Engineer: Which surface does this minibinder cover on the DUF2442 domain-containing protein from Suipraeoptans intestinalis?

The target sequence is MYMVFHHAAKELRLLGEGVLEVDFVNGERRRYDMKVLIPKIPCMKRLIEEEDFFQKGVLSPAGWGIRWDDEVDTDIEEIYVNGVAI

The starting binder is ELSLEERLEKYIYRTFGLIREHKELLRKLRELRENASSEVKKEISEKRIRLFSAEDALDRAILADDDEKFAEGAKELKKAKEEVEKFLDEN

Predicted starting complex, target first:
Amino acid sequence: MYMVFHHAAKELRLLGEGVLEVDFVNGERRRYDMKVLIPKIPCMKRLIEEEDFFQKGVLSPAGWGIRWDDEVDTDIEEIYVNGVAI
Amino acid sequence: ELSLEERLEKYIYRTFGLIREHKELLRKLRELRENASSEVKKEISEKRIRLFSAEDALDRAILADDDEKFAEGAKELKKAKEEVEKFLDEN
């Protein structure tokens, strides 16, 4: 039986205009538009409104999340569950 | 040498609850921030930085397959969690 504790990312590609892609350790890939989070999480607007801010995103070292700064981050599970499989 | 997935599996069983709690604390801090004063927002930022720094140390120990650094990182993350929990209780 396969046990899934947590999905971890191994690569991140920042495509611009809030759109990103993630390669997961399990071999799956997702494309996700961060703009979909803005209604629920207003600080996500900074990813679109601040020049060059989106491109500063990095994976945490073990791939649990994506961070832009101390305010703006997302759990990688958001990308896995709600992203488009590619 | 262990693959990334094998290293994640080796260590995650030992700290699964701690990582889940870590993510929950980050979410609670975000929720608190929405109506917080500027002074409380600054404290929230400091707490989030504290949690990220502790996670980074733990993450790097896992990637290095280093049991001693893993134990140190887990201890520091537990301390950060306790400090954040106190902060959330006070606000």

Analyst: Binder helix 1 runs from the target's Phe5 and Val25 to its acidic patch of Asp70, Glu71, Asp73 and Asp75. Helix 2 spans that patch and the target's Pro61, Trp64 and Arg67. All structures and outcomes here are predicted, and none is measured.

Engineer: What happens with binder substitutions Arg48 to Lys and Glu55 to Asp?

Analyst: The modelled interface deteriorates sharply, and the binder cannot be placed reliably. Originally, Arg48 binds target Asp73 and the Asp70 backbone, while Glu55 meets target Arg67 and Trp64. Both charges survive, so reach or geometry may matter.

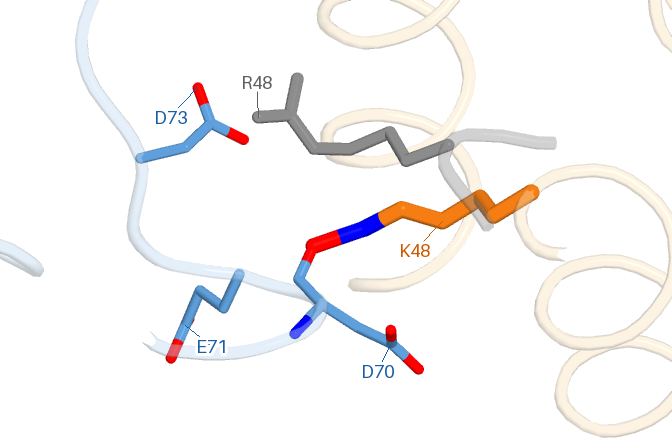
Arg48 to Lys near target Asp70 and Asp73, with the old side chain gray, the new orange and target residues blue. Only one of the repeated predictions is pictured each time, with dashes for its possible hydrogen bonds; a bond that most other predictions lack is treated as absent in the text.

Engineer: And Leu4 to Ala with Arg60 to Val?

Analyst: Computed binding goes down. Ala4 loses leucine's contact with target Val25, and Val60 only grazes target Pro61, where arginine rested. Binder Phe16 also leaves target Phe5. Either shortened side chain could be responsible.

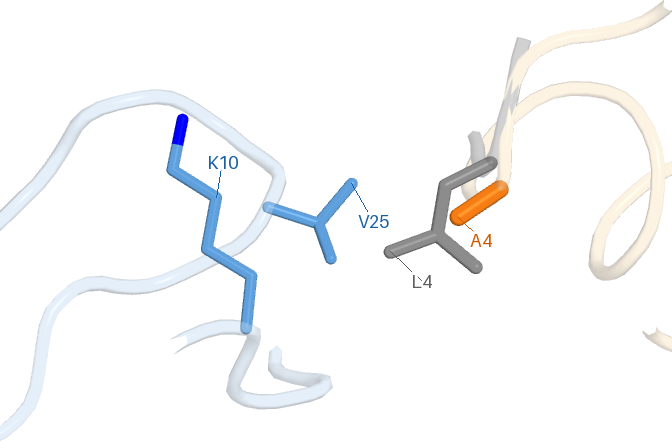
Leu4 to Ala near target Lys10 and Val25.

Engineer: What about Glu5 to Arg with Leu8 to Ala?

Analyst: This mutant is predicted to destabilize the complex greatly. Arg5 keeps target Val25 and adds Phe5, but Ala8 trades target Val25 and Trp64 for Phe5. Binder Asp59 loses its hydrogen bond to Trp64, and Phe16 shifts to target Val4, suggesting a repositioned helix.

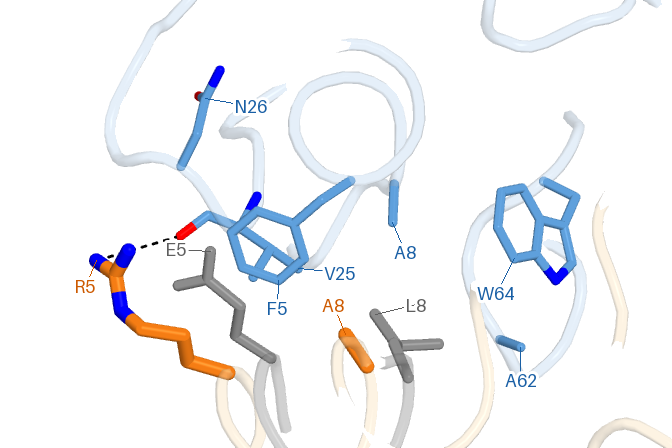
Leu8 to Ala and Glu5 to Arg near target Phe5, Val25 and Trp64.

Engineer: Suppose both become aromatic, Glu5 to Tyr and Leu8 to Phe?

Analyst: The modelled interface deteriorates. Tyr5 hardly reaches target Val25, and Phe8 leaves it, lying against target Ala8, Ala62 and Trp64. Binder Asp59 again loses its Trp64 bond. The rings may fit this spot poorly.

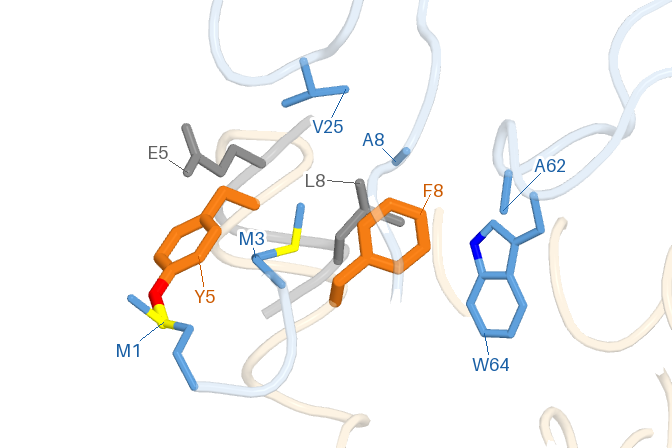
Leu8 to Phe and Glu5 to Tyr near target Val25, Ala62 and Trp64.

Engineer: How does Leu8 to Trp with Tyr13 to Met fare?

Analyst: Computed binding goes down steeply. Trp8 keeps target Trp64 but exchanges Val25 for His6 and Ala8. Binder position 13 has no stable contact either way, so the bulky indole is the likelier cause, though it is not isolated.

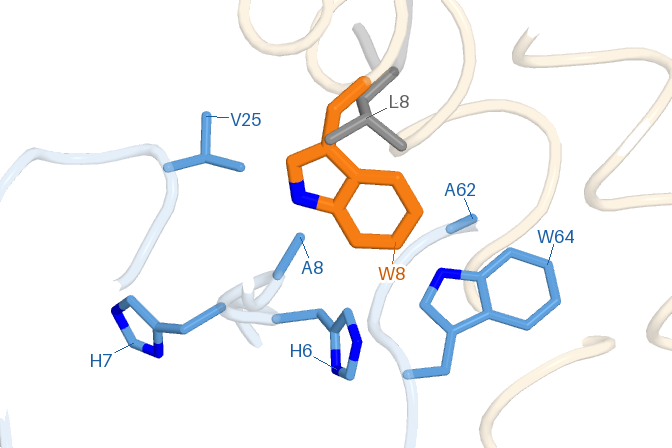
Leu8 to Trp near target His6, Ala8 and Trp64.

Engineer: And Ile49 to Val with Leu63 to Glu?

Analyst: They are predicted to destabilize the complex severely, leaving no trustworthy pose. In the starting design, Ile49 rests on target Asp70 and Leu63 on target Pro61. A charge against proline's nonpolar ring may be costly, as may trimming isoleucine.

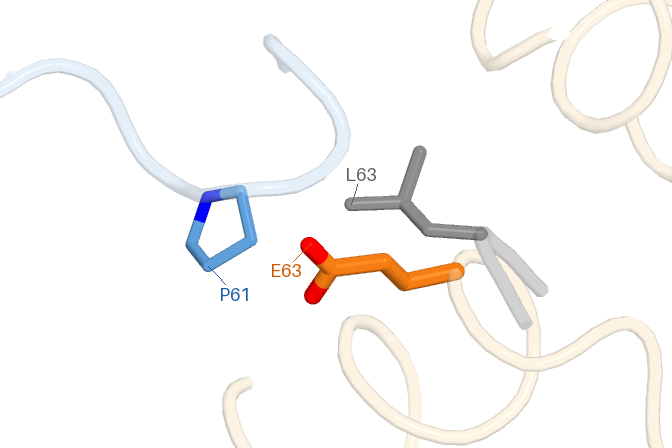
Leu63 to Glu beside target Pro61.

Engineer: What follows from Ser45 to Tyr and Arg48 to Tyr?

Analyst: The modelled interface deteriorates badly, and the binder's placement becomes uncertain. Both original residues hydrogen-bond to target Asp70, and Arg48 pairs with target Asp73. Two large neutral rings probably cannot reproduce that network.

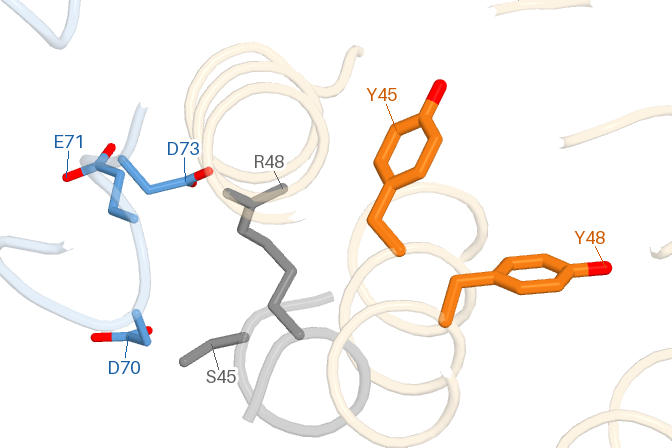
Arg48 to Tyr and Ser45 to Tyr, overlaid on the earlier design's pose, near target Asp70, Glu71 and Asp73.

Engineer: What does Asp59 to Ser do alone?

Analyst: Computed binding goes up, making this the best design so far. Ser59 still sits against target Pro61 and Ala62, but lacks aspartate's hydrogen bonds to Trp64 and the Ala62 backbone. Binder Ile62 gains target Trp64, while Phe16 loses target Phe5. Removing a charge from this largely nonpolar spot may outweigh the lost bonds.

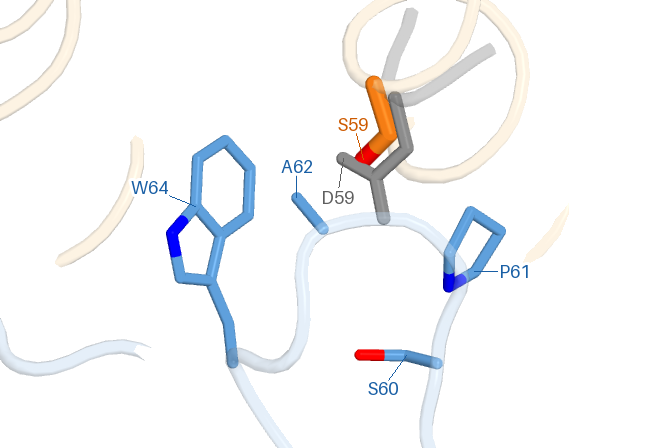
Asp59 to Ser near target Pro61, Ala62 and Trp64.

Engineer: Keeping Ser59, what about Leu8 to Tyr and Ile19 to Glu?

Analyst: The modelled interface deteriorates greatly. Both original residues touch target Trp64 in the Ser59 design. Tyr8 moves to target Ala8 and Val25 and bonds to the Ala62 backbone, while Glu19 keeps Trp64 and bonds to target His6. Despite other new contacts, binder Ile62 loses Trp64 and Leu63 loses target Pro61, so the added bonds may come at the expense of nonpolar packing.

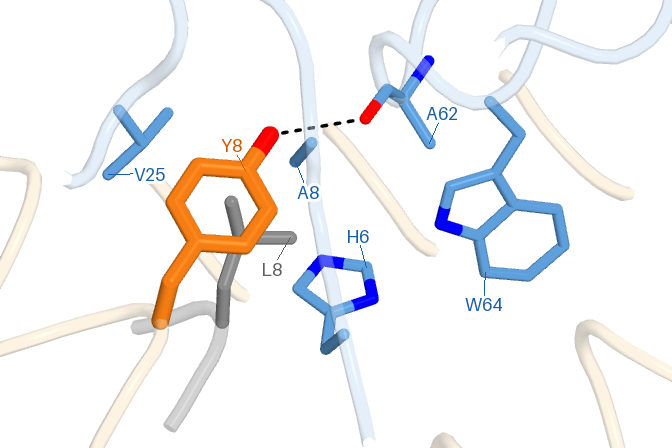
Leu8 to Tyr near target Ala8, Val25 and Ala62.

Engineer: And Leu63 to Met?

Analyst: That substitution is predicted to destabilize the complex. Methionine only brushes target Pro61, which leucine covers. Both are hydrophobic, so leucine's branched shape seems to matter.

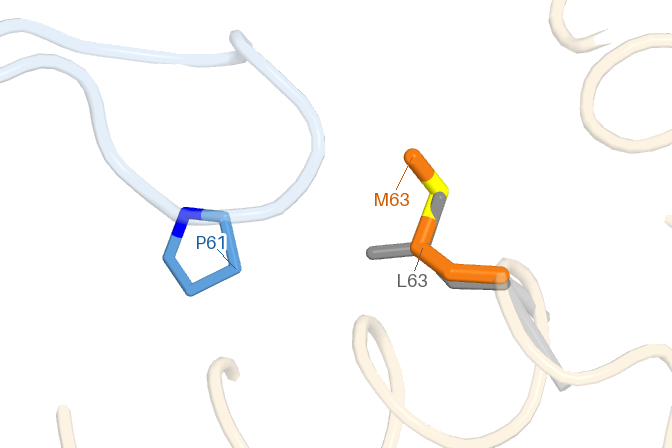
Leu63 to Met beside target Pro61.

Engineer: What about Ile19 to Val?

Analyst: Computed binding is essentially unchanged, and Ile19 stays. Valine keeps target Trp64 and adds His6, so a slightly smaller branched residue appears to be tolerated.

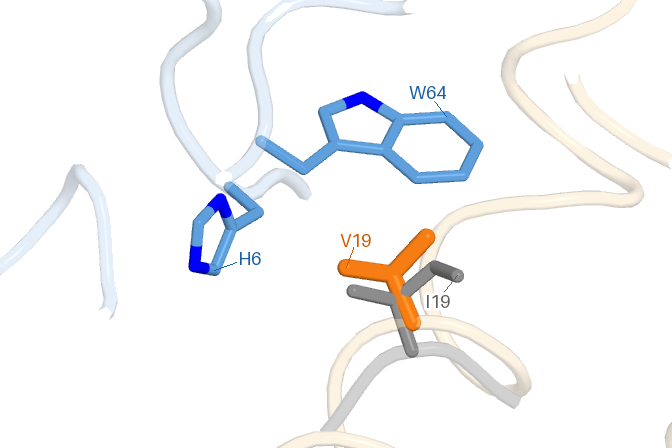
Ile19 to Val near target His6 and Trp64.

Engineer: How about Glu55 to Ile with Asp56 to Ser?

Analyst: Computed binding goes down sharply, with no dependable pose. Both original acids form salt bridges with target Arg67, while Glu55 touches target Trp64 and Asp56 target Pro61. Neutral replacements presumably leave that arginine without a partner.

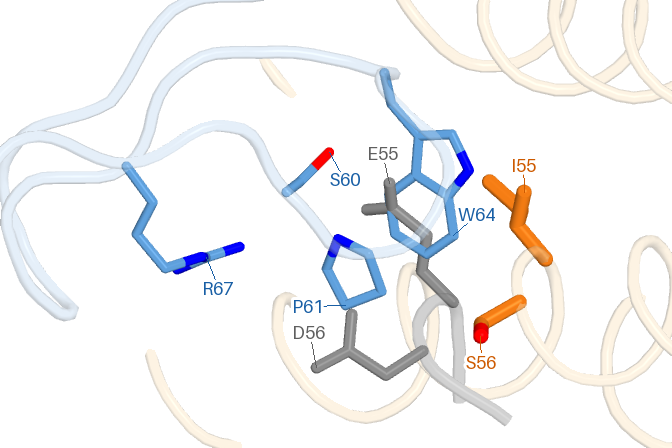
Glu55 to Ile and Asp56 to Ser near target Pro61, Trp64 and Arg67.

Engineer: And Leu8 to Met with Arg30 to Asn?

Analyst: The modelled interface deteriorates. Met8 exchanges target Trp64 for Ala62. Asn30 bonds to the target's Glu71 backbone but gives up arginine's contacts with Ile41 and Asp73, and binder Arg33 loses its salt bridge to Glu71. Weaker charge pairing is plausible, although Met8 may contribute.

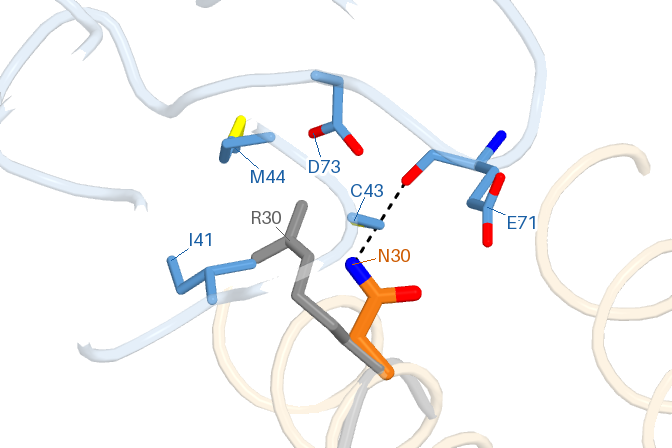
Arg30 to Asn near target Ile41, Glu71 and Asp73.

Engineer: What does Glu55 to Arg do?

Analyst: It is predicted to destabilize the complex strongly. Arginine still touches target Trp64, but the salt bridge to target Arg67 disappears, and like charges probably repel. The earlier failure of the mutant containing Asp55 hints that length matters too.

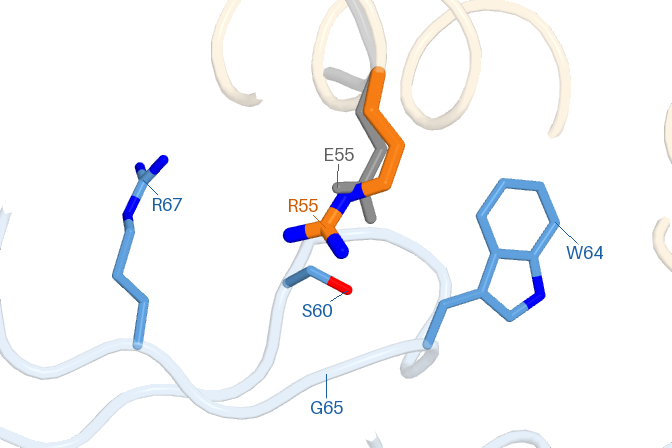
Glu55 to Arg near target Trp64 and Arg67.

Engineer: What about Ile12 to Ala with Arg20 to Thr?

Analyst: The modelled interface improves, and this becomes the best design so far. Ala12 retains the contact with target Phe5. Arg20 only skimmed target Val4, whereas Thr20 hydrogen-bonds to target His6, including through backbone. Binder Phe16 also gains packing and a backbone bond with His6. Smaller side chains may let this target loop settle closer, but neither substitution can be credited alone.

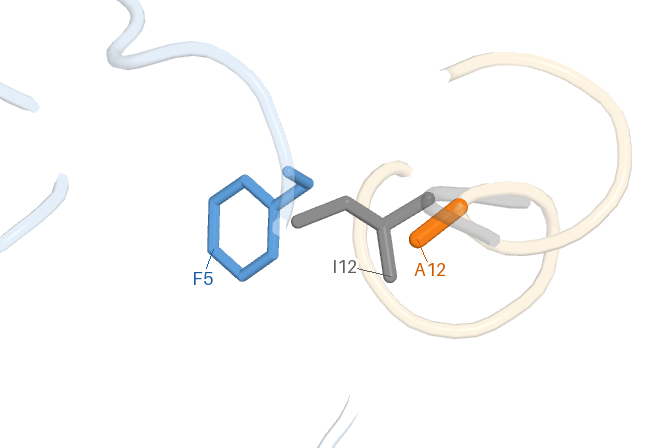
Ile12 to Ala beside target Phe5.

Engineer: Building on that, Glu24 to Arg and Asp67 to Glu?

Analyst: Computed binding stays about level, so neither is kept. Neither binder position contacts the target consistently, before or after.

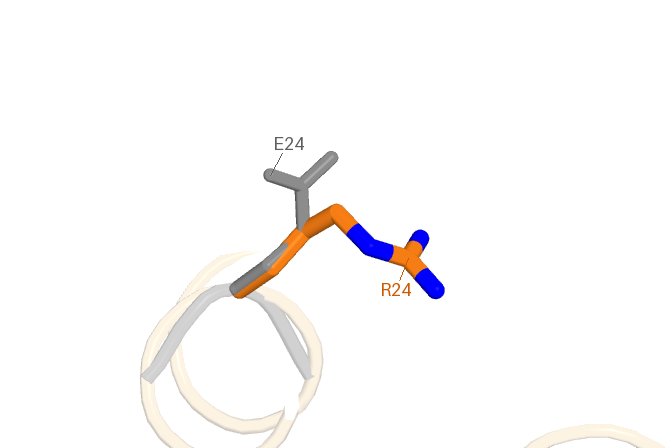
Glu24 to Arg, with no target residue near enough to draw.

Engineer: Which design is best overall?

Analyst: The one carrying Asp59 to Ser, Ile12 to Ala and Arg20 to Thr. Its computed binding is far above the starting design's, and its interface is confidently predicted.

Its sequence is ELSLEERLEKYAYRTFGLITEHKELLRKLRELRENASSEVKKEISEKRIRLFSAEDALSRAILADDDEKFAEGAKELKKAKEEVEKFLDEN

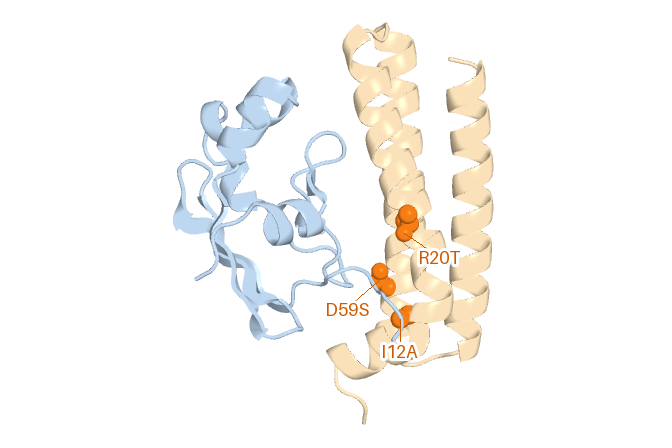
The final complex, with the target pale blue, the binder pale orange and side chains that differ from the start as orange spheres.

Engineer: So what does this target want from a binder?

Analyst: The predictions favor matched charges: binder Lys23, Arg30, Arg33 and Arg48 facing the acidic patch, and Glu55 and Asp56 facing target Arg67. They favor branched hydrophobic residues, with Leu63 on target Pro61, Ile19 and Ile62 on Trp64, and Leu4 on Val25. Small, neutral Ser59 suits the Pro61 loop, while Ala12 and Thr20 together suit the target's Phe5 and His6, flanking binder Phe16.

They disfavor reversing the charge at binder position 55, removing those salt bridges, or putting methionine at 63. Every mutant replacing Leu8 also fares worse, though each carries a second substitution and Leu8 has no steady contact in the final model.